The starting design was an antibody Fv modelled against the sulfur carrier subunit of molybdopterin synthase from an unclassified Chloroflexota bacterium. HC and LC mark binder residues in the heavy and light chains, numbered sequentially along each chain, and residues without a prefix belong to the target.

Target: MIVHVRLHTTLRKETPQGVIDRLDLELEPGATVAEVLARLEIRPRGGSVLMAVNGKLVKGDHGLDDGDELRLVPSVSGG

Starting design: VH: EVQLVQSGAEVKKPGSSVKVSCKASGGSISDFSVNWVRQAPGQGLEWMGGIDPYYNIANYAQKFQGRVTITADESTSTAYMELSSLRSEDTAVYFCARLNEELGFALDIWGQGTMVTVSS VL: QSVLTQPPSASGTPGLRVTISCSGSSSRTENMSMNWYQHLPGTAPKLLIHSNSERPSGVPDRFSGSKSGTSASLAISGLQSEDEADYYCAALDIIRNRVVFGGGTKLTVL

Here is the predicted structure of the unmutated complex.
């Protein structure tokens, strides 16, 4: 299945070809948001990442479907 | 500095399994994904799969799907690769390596390698 | 069928320049960050170039990398006898979640 990932602010990837702020990833059926985070090497610690699937906030264990749009936004924390 | 130290050489019979360990020192394996690469005699480097220990999520090269299992134990900072149904073609040196996203997703730190010999 | 194709061998003369090519087999290799590894038999591979052209700390500046479209190149200037090794181009295909290696190039220094 294909998931459309959008990366915001500091989660965007700088490459020699430019800044990557979106990716279409191939995933196995039943894949979760955590699998996308793992593939992108995003490991939140004290700071967090907000995750939205089709405009709805979710957690890492949320199952993905073909054609879903996943937005990843770093949490602005006072911490 | 992170170092990866692998288990020692093994001699195995066809049809058996081997489990190679890869221990991180100077850091936690929860901070990076661990990938497994082998080289058979006279052959090139071949990626087998990897694991993200933070999420406990593994992925495998299609060639090894169903025969390879990659796991991690965060408490010992150790990753494992188990290859089953061994054949003579599996004779190779097996490496673990750290994938570093900041370095273009390169494998920047490698274990010393583990020789696995499959013979009758 | 490697996605990344390298010549199986190359040779160079001490003090001169040699270039090792790495060609992608499809348009999707155009967007990959290319890495290069030096591998001396009996040792672990060593990261030589990352992100198409960047040298990690401790790699001499006589090693350089470049990439244009689906084609990448490793160049070694001031060739030395210790540069005799196997060289691999490689990349992470993040879309398909796999590490891809070229077939390797055995460099002989004559």
């Amino acid at each position: 299945m294909i998931v459309h990932v959008r990366l915001h602010t500091t989660l965007r990837k700088e490459t020699p070809q430019g800044v990557i702020d979106r990716l279409d990833l191939e995933l196995e059926p039943g894949a979760t948001v955590a699998e996308v985070l793992a593939r992108l090497e995003i490991r939140p610690r004290g700071g967090s990442v907000l995750m939205a699937v089709n405009g709805k906030l979710v957690k890492g264990d949320h199952g993905l479907d073909d054609g879903d749009e996943l937005r990843l936004v770093p949490s602005v924390s006072g911490g | 500095e992170v170092q990866l130290v692998q288990s020692g050489a093994e001699v195995k019979k066809p049809g058996s399994s081997v489990k190679v360990s890869c221990k991180a020192s100077g850091g936690s394996i929860s901070d990076f994904s661990v990938n497994w690469v082998r080289q058979a005699p006279g052959q090139g480097l071949e990626w087998m799969g990897g694991i993200d220990p933070y999420y406990n999520i593994a992925n495998y090269a299609q060639k090894f799907q169903g025969r390879v299992t990659i796991t991690a134990d965060e408490s010992t900072s150790t990753a494992y690769m188990e290859l089953s149904s061994l054949r003579s073609e599996d004779t190779a040196v097996y490496f673990c390596a750290r994938l570093n996203e900041e370095l273009g997703f390169a494998l920047d730190i490698w274990g010393q390698g583990t020789m696995v010999t499959v013979s009758s | 069928q490697s996605v990344l194709t390298q010549p199986p061998s190359a040779s160079g003369t001490p003090g001169l320049r040699v270039t090792i090519s790495c060609s992608g087999s499809s348009s999707r290799t155009e967007n990959m960050s290319m890495n290069w590894y030096q591998h001396l038999p009996g040792t672990a591979p060593k990261l030589l170039i990352h992100s198409n052209s960047e040298r990690p700390s401790g790699v001499p500046d006589r090693f350089s990398g470049s990439k244009s479209g689906t084609s990448a190149s490793l160049a070694i200037s001031g060739l030395q006898s210790e540069d005799e090794a196997d060289y691999y181009c490689a990349a992470l295909d993040i879309i398909r979640n796999r590490v891809v290696f070229g077939g390797g190039t055995k460099l002989t220094v004559l």

The Fv sat over a target helix spanning A34 to L40 and the loop that follows it. CDR-H2 lay along A34, E35, L37 and A38 and reached I42, R43 and P44, while CDR-H3 gathered around E41 and formed a salt bridge with K13. CDR-L3 met R39, L40 and the strand residue E26, and CDR-L2 touched P16.

All structures and mutational effects were computed, not measured. Each variant was compared with the baseline, the best design up to that point.

LC I94Y replaced a CDR-L3 isoleucine that packed against R39 and L40 and hydrogen-bonded to R39 through its backbone. The mutation was predicted to impair binding severely. No reliable binding mode emerged, so new contacts could not be assigned, but an aromatic ring may be too bulky for this spot at the end of the helix.

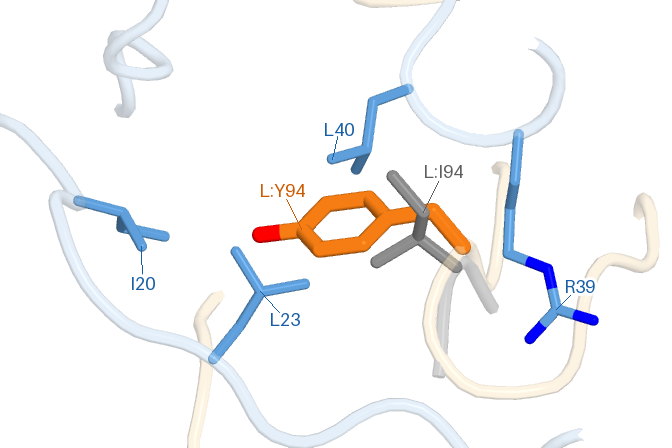
LC I94Y near target I20, L23, R39 and L40, with the old side chain in gray, the new one in orange and target residues in blue. Here and below, any dashes link polar atoms that lie close in one sampled model; the description keeps to bonds found in a majority of the models.

LC N31Q lengthened a CDR-L1 amide that only grazed Q17. The calculation showed no clear preference, and the baseline was kept. Glutamine stayed just as marginal, which probably explains the indifference. Elsewhere, HC S30 gained a backbone hydrogen bond to R45, HC Y54 settled on P44, and HC F105 left E41.

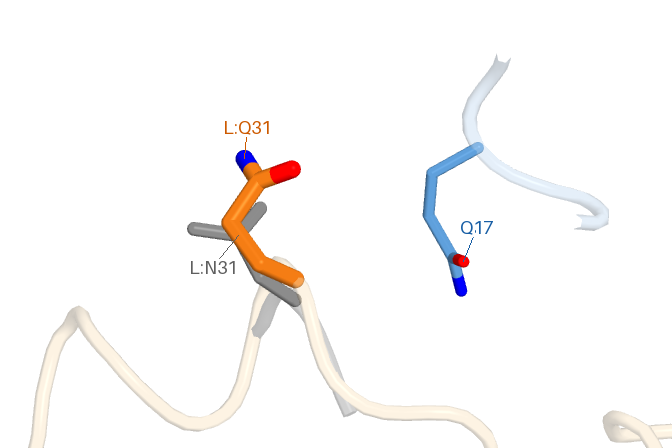
LC N31Q beside target Q17.

HC Y54F + LC I95D altered both chains. HC Y54, in CDR-H2, had packed on R43 and hydrogen-bonded to the P44 backbone. LC I95, in CDR-L3, had rested on E26, with backbone hydrogen bonds to E26 and R39. The pair was predicted to be damaging and could not be placed with confidence. Loss of the tyrosine hydroxyl or repulsion between aspartate and E26 could have been responsible.

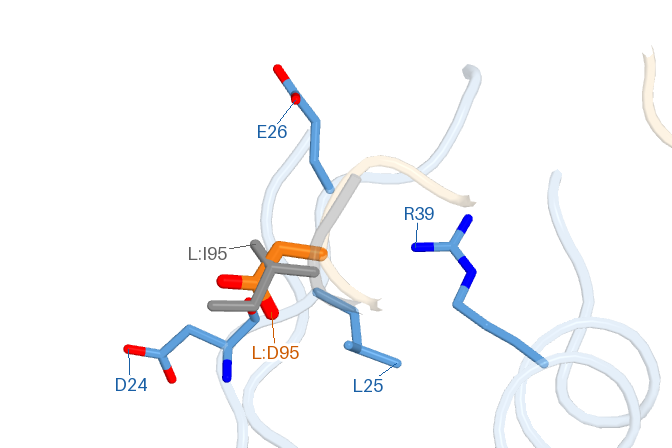
LC I95D with target D24, L25, E26 and R39.

HC D52S + LC S33F changed a CDR-H2 aspartate and a CDR-L1 serine. The aspartate had packed on A38 and formed a salt bridge with R43, while lying near the like-charged E41, and the serine had brushed P16. This variant was disfavored by the calculation, and its pose was uncertain. Serine may have offered too little contact at HC 52, or phenylalanine may have crowded the P16 loop.

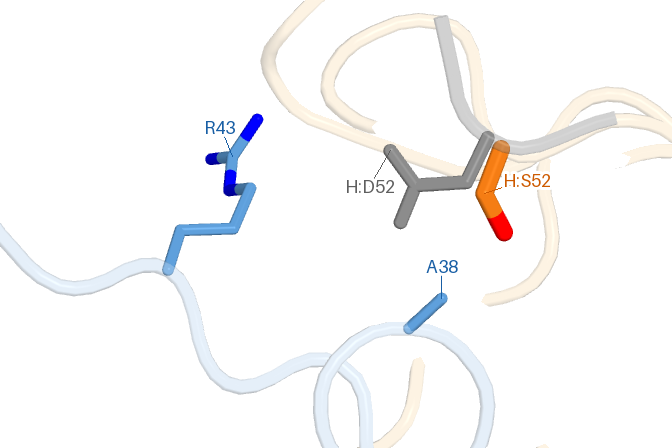
HC D52S with target A38 and R43.

In HC S30V + LC N97S, the original CDR-H1 serine had made only glancing contact with R43, and the CDR-L3 asparagine had lain against R39. Binding was predicted to suffer greatly. With no dependable structure and two simultaneous mutations, the cause remained unresolved.

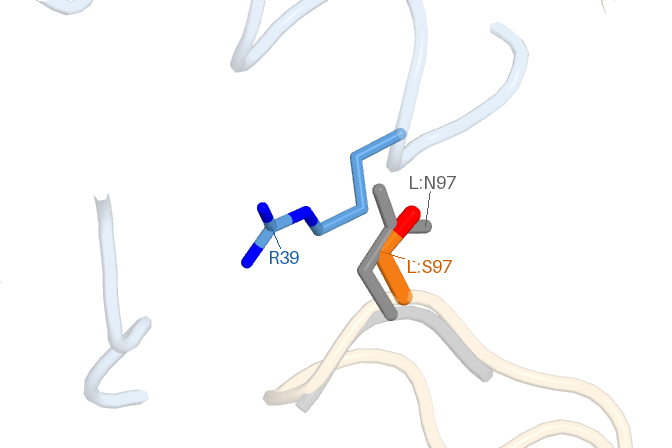
LC N97S beside target R39.

LC N52V + LC I94V placed valine at the CDR-L2 contact with P16 and at the CDR-L3 contact with R39 and L40. The calculation strongly disfavored the combination and gave no convincing pose. Along with the tyrosine result, this could mean that LC 94 needs a side chain of isoleucine's size, although LC N52V might equally account for the loss.

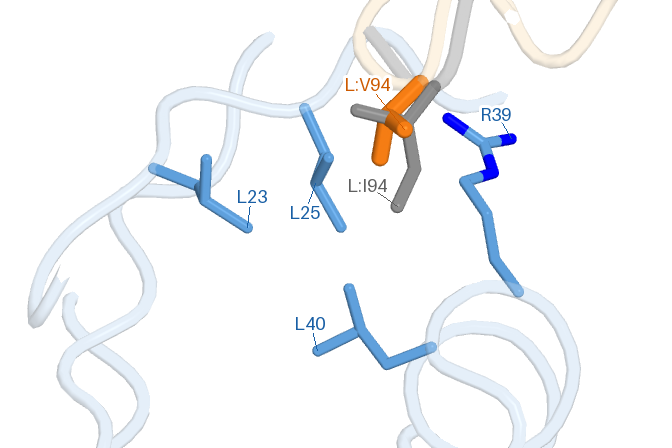
LC I94V with target L23, L25, R39 and L40.

HC D52Q + HC I57V neutralized the aspartate between E41 and R43 and shortened a CDR-H2 isoleucine that packed on A34 and E35. The variant was predicted to improve binding and became the baseline. HC Q52 stayed against A38 and hydrogen-bonded to E41, while HC V57 packed on E35 and A38. HC E101 switched its salt bridge from K13 to R43, coming close to E41, and HC Y54 exchanged its hydrogen bond to P44 for packing. Replacing a repulsion with a hydrogen bond plausibly helped, though the two mutations were not separated here.

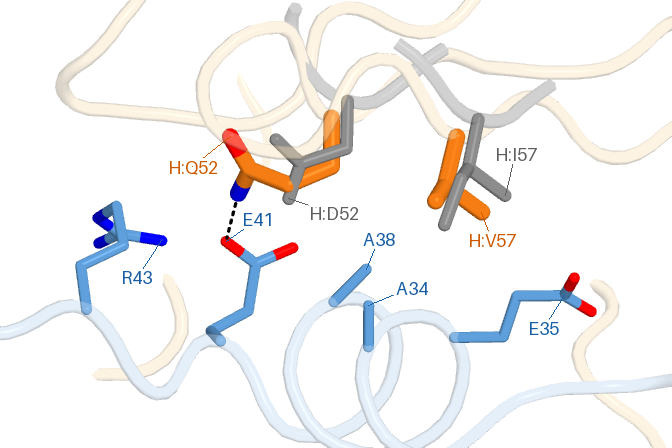
HC D52Q + HC I57V with target A34, E35, A38, E41 and R43.

HC Q52N removed one methylene from the glutamine that contacted A38 and E41. This was predicted to be advantageous, and it was carried forward. Asparagine still packed on A38 but now hydrogen-bonded to its backbone, suggesting that the shorter amide better matched the distance to the helix. The backbone hydrogen bond to R43 passed from HC D31 to HC S30, HC D31 packed on R45, and HC E101 lost its salt bridge with R43.

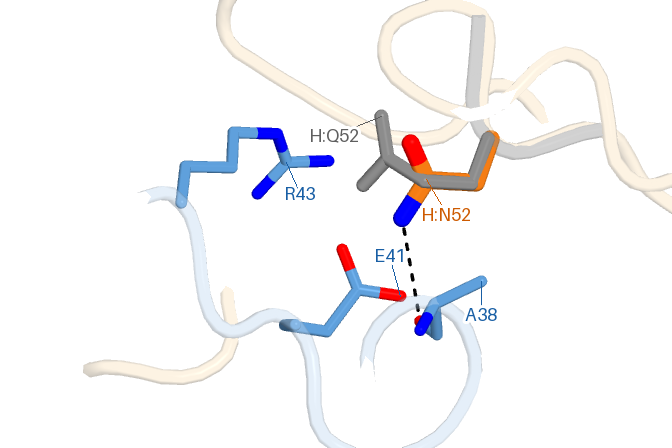
HC Q52N with target A38, E41 and R43.

HC N52D returned the original aspartate in place of the asparagine bonded to the A38 backbone, leaving HC V57 as it was. The variant was predicted to be highly damaging. The salt bridge with R43 reappeared, but so did the close approach to E41, and the hydrogen bond to A38 was lost. Because the two side chains are nearly the same size, the result pointed to chemistry: a carboxylate cannot donate a hydrogen bond to a backbone carbonyl, and it repels a nearby glutamate.

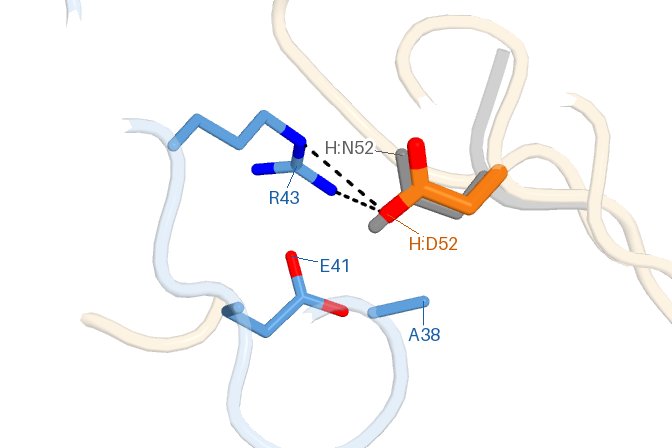
HC N52D with target A38, E41 and R43.

HC S33N + HC Y54R replaced a CDR-H1 serine hydrogen-bonded to E41 and the tyrosine lying on R43 and P44. A large loss of binding was predicted, with no trustworthy pose. Asparagine may have fitted poorly beside E41, or arginine may have been repelled by R43.

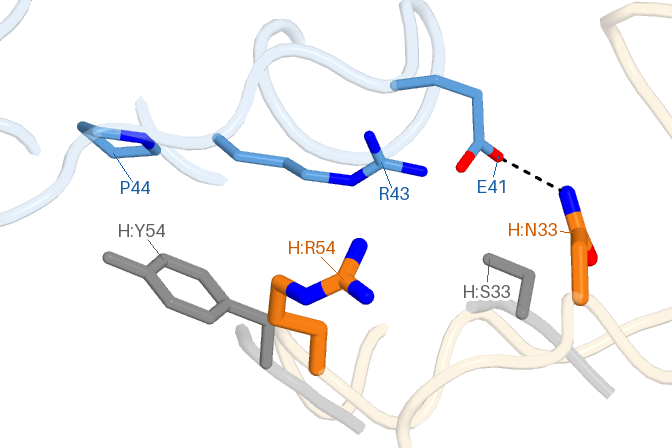
HC S33N + HC Y54R with target E41, R43 and P44.

HC F32D put a charge in place of a CDR-H1 phenylalanine that scarcely reached R43. The calculation strongly disfavored it. Aspartate made no persistent target contact, HC S30 lost its hydrogen bond to R43, and HC D31 no longer packed on R45, although HC E101 regained K13. The phenylalanine may therefore support the shape of CDR-H1, a role that its slight contact with the target would not reveal.

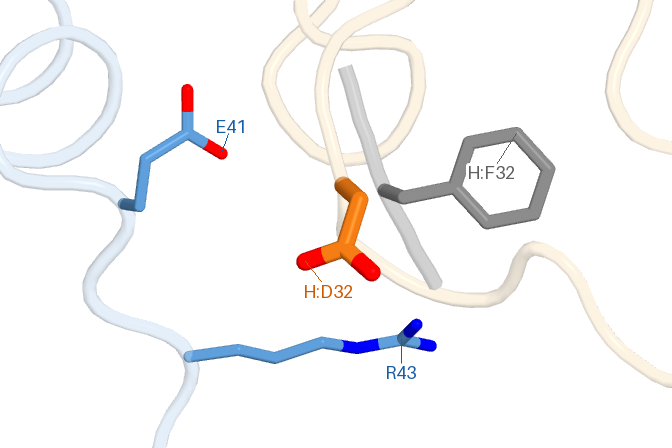
HC F32D near target E41 and R43.

HC Y54W enlarged the aromatic side chain resting on R43 and P44. This mutation was predicted to impair binding substantially. Tryptophan spread across E41, I42, R43 and P44, but HC D31 lost its packing and salt bridge with R45, and the polar contacts to R43 were rearranged. The larger ring may have gained its extra surface by disturbing the adjacent CDR-H1 contacts.

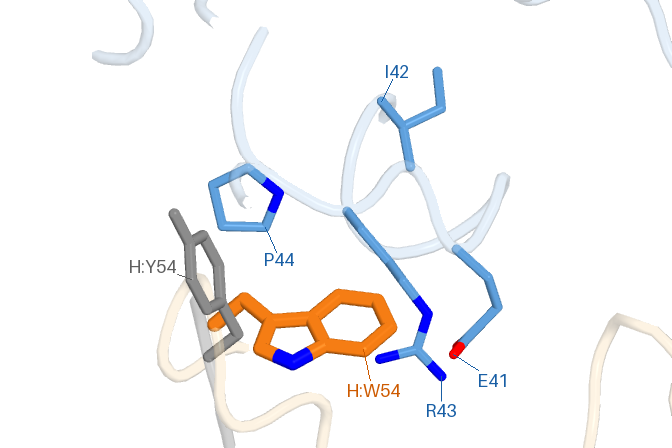
HC Y54W with target E41, I42, R43 and P44.

LC R96Y exchanged the CDR-L3 arginine that formed a salt bridge with E26. Predicted binding fell sharply. Tyrosine packed on E26 without complementing its charge, and LC I95 stopped packing on that residue. The ion pair probably helped hold CDR-L3 against the strand.

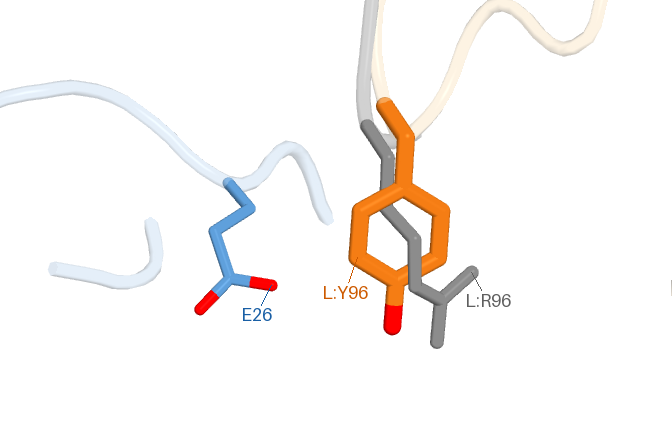
LC R96Y beside target E26.

HC Y54F + LC N97S combined two mutations previously seen with other partners, at the tyrosine on R43 and P44 and the asparagine on R39. Together they were predicted to be very damaging. Phenylalanine retained only P44, and serine still touched R39. HC D31 lost its packing and salt bridge with R45, and LC I94 lost its backbone hydrogen bond to R39. Contacts thus thinned near both sites, and neither mutation could be singled out.

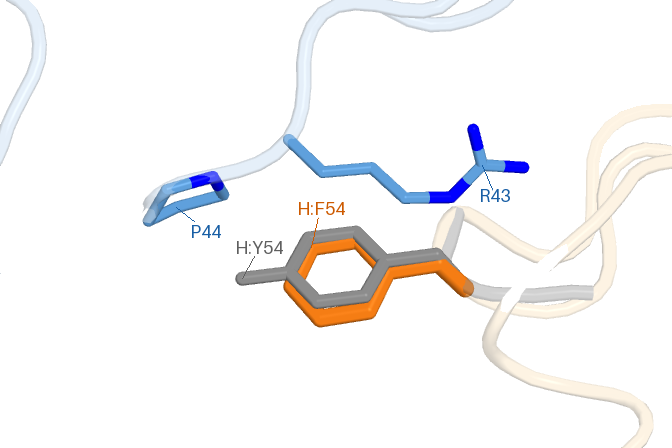
HC Y54F with target R43 and P44.

HC Y54R, this time alone, replaced the ring that covered R43 and P44. It was heavily disfavored by the calculation and yielded no reliable pose. The mutation was therefore sufficient for a large predicted loss without HC S33N, probably because it swapped a flat packing surface for a flexible positive charge near R43 and R45.

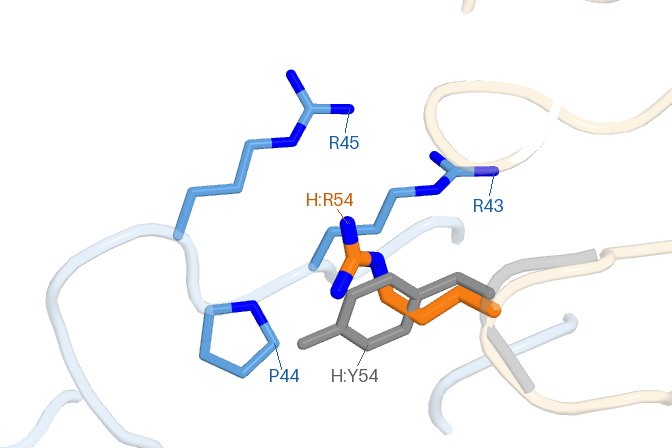
HC Y54R laid onto the earlier design's pose, with target R43, P44 and R45.

HC D31W replaced a CDR-H1 aspartate that engaged R45 through packing, a salt bridge and a backbone hydrogen bond. It was predicted to be tolerated, with no clear gain, so the baseline stood. Tryptophan kept only the packing on R45, while HC E101 regained its salt bridge with K13. That bridge, or contact between the ring and the arginine, may have offset the lost polar interactions.

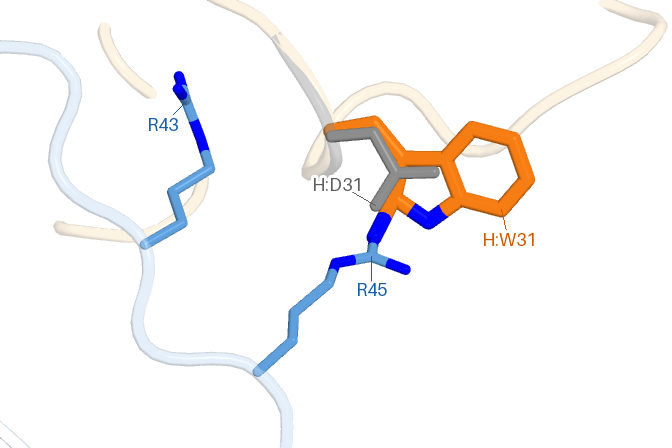
HC D31W with target R43 and R45.

HC L99G removed the side chain of a CDR-H3 leucine that packed on E41. Binding was predicted to be much weaker, and the complex could not be modelled with confidence. Glycine may have left a cavity beside E41 and made the loop more flexible.

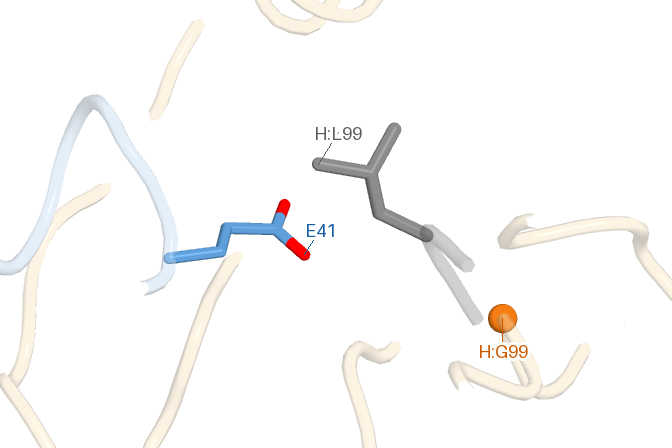
HC L99G beside target E41.

LC S33G removed the side chain of the CDR-L1 serine that lightly touched T15 and P16. The mutation was favored by the calculation and entered the baseline. Glycine grazed only P16, HC E101 recovered its salt bridge with K13, and HC D31 stopped packing on R45. These contacts did not clearly explain the gain, since the same bridge had also returned in disfavored variants. Extra room or backbone freedom beside the target loop may have helped.

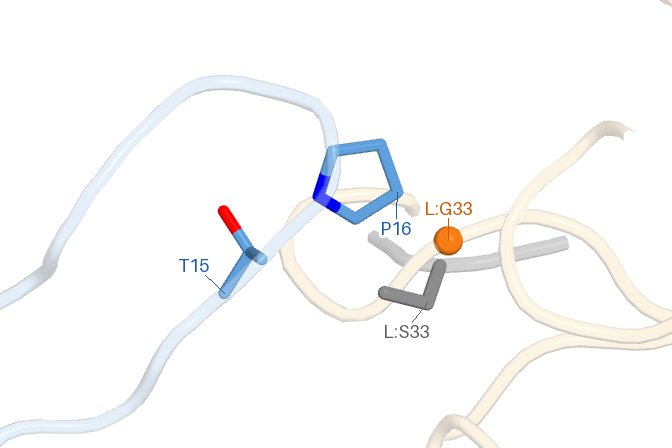
LC S33G with target T15 and P16.

This variant was the best design overall, differing from the start by HC D52N + HC I57V + LC S33G. It was predicted to bind far better than the starting design, and its interface was modelled with confidence.

Final design: VH: EVQLVQSGAEVKKPGSSVKVSCKASGGSISDFSVNWVRQAPGQGLEWMGGINPYYNVANYAQKFQGRVTITADESTSTAYMELSSLRSEDTAVYFCARLNEELGFALDIWGQGTMVTVSS VL: QSVLTQPPSASGTPGLRVTISCSGSSSRTENMGMNWYQHLPGTAPKLLIHSNSERPSGVPDRFSGSKSGTSASLAISGLQSEDEADYYCAALDIIRNRVVFGGGTKLTVL

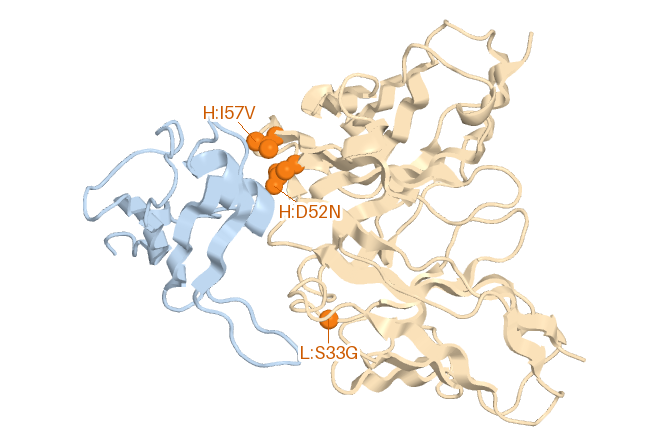
The final complex, with the target in pale blue, the binder in pale orange and side chains that differ from the start as orange spheres.

The predictions favored a binder that holds the target helix and the loop after it with HC, and R39, L40 and E26 with CDR-L3. The clearest preference was at HC 52, for a short, neutral amide able to hydrogen-bond to the A38 backbone without placing a negative charge beside E41. Tyrosine suited R43 and P44 at HC 54, as leucine suited E41 at HC 99. HC S33, HC E101 and HC F105 also met E41, and HC Y55 and HC V57 covered the helix, but their individual contributions were not established. In CDR-L3, the calculation favored isoleucine at LC 94 against R39 and L40 and a positive charge at LC 96 opposite E26. At the edges, glycine was preferred to serine at LC 33, while LC 31 accepted glutamine and HC 31 accepted tryptophan.

The predictions argued against aspartate at HC 52 or HC 32, tryptophan or arginine at HC 54, glycine at HC 99, and tyrosine at LC 94 or LC 96. Across these variants, matching side-chain size and charge to the local surface appeared to matter more than adding contact area.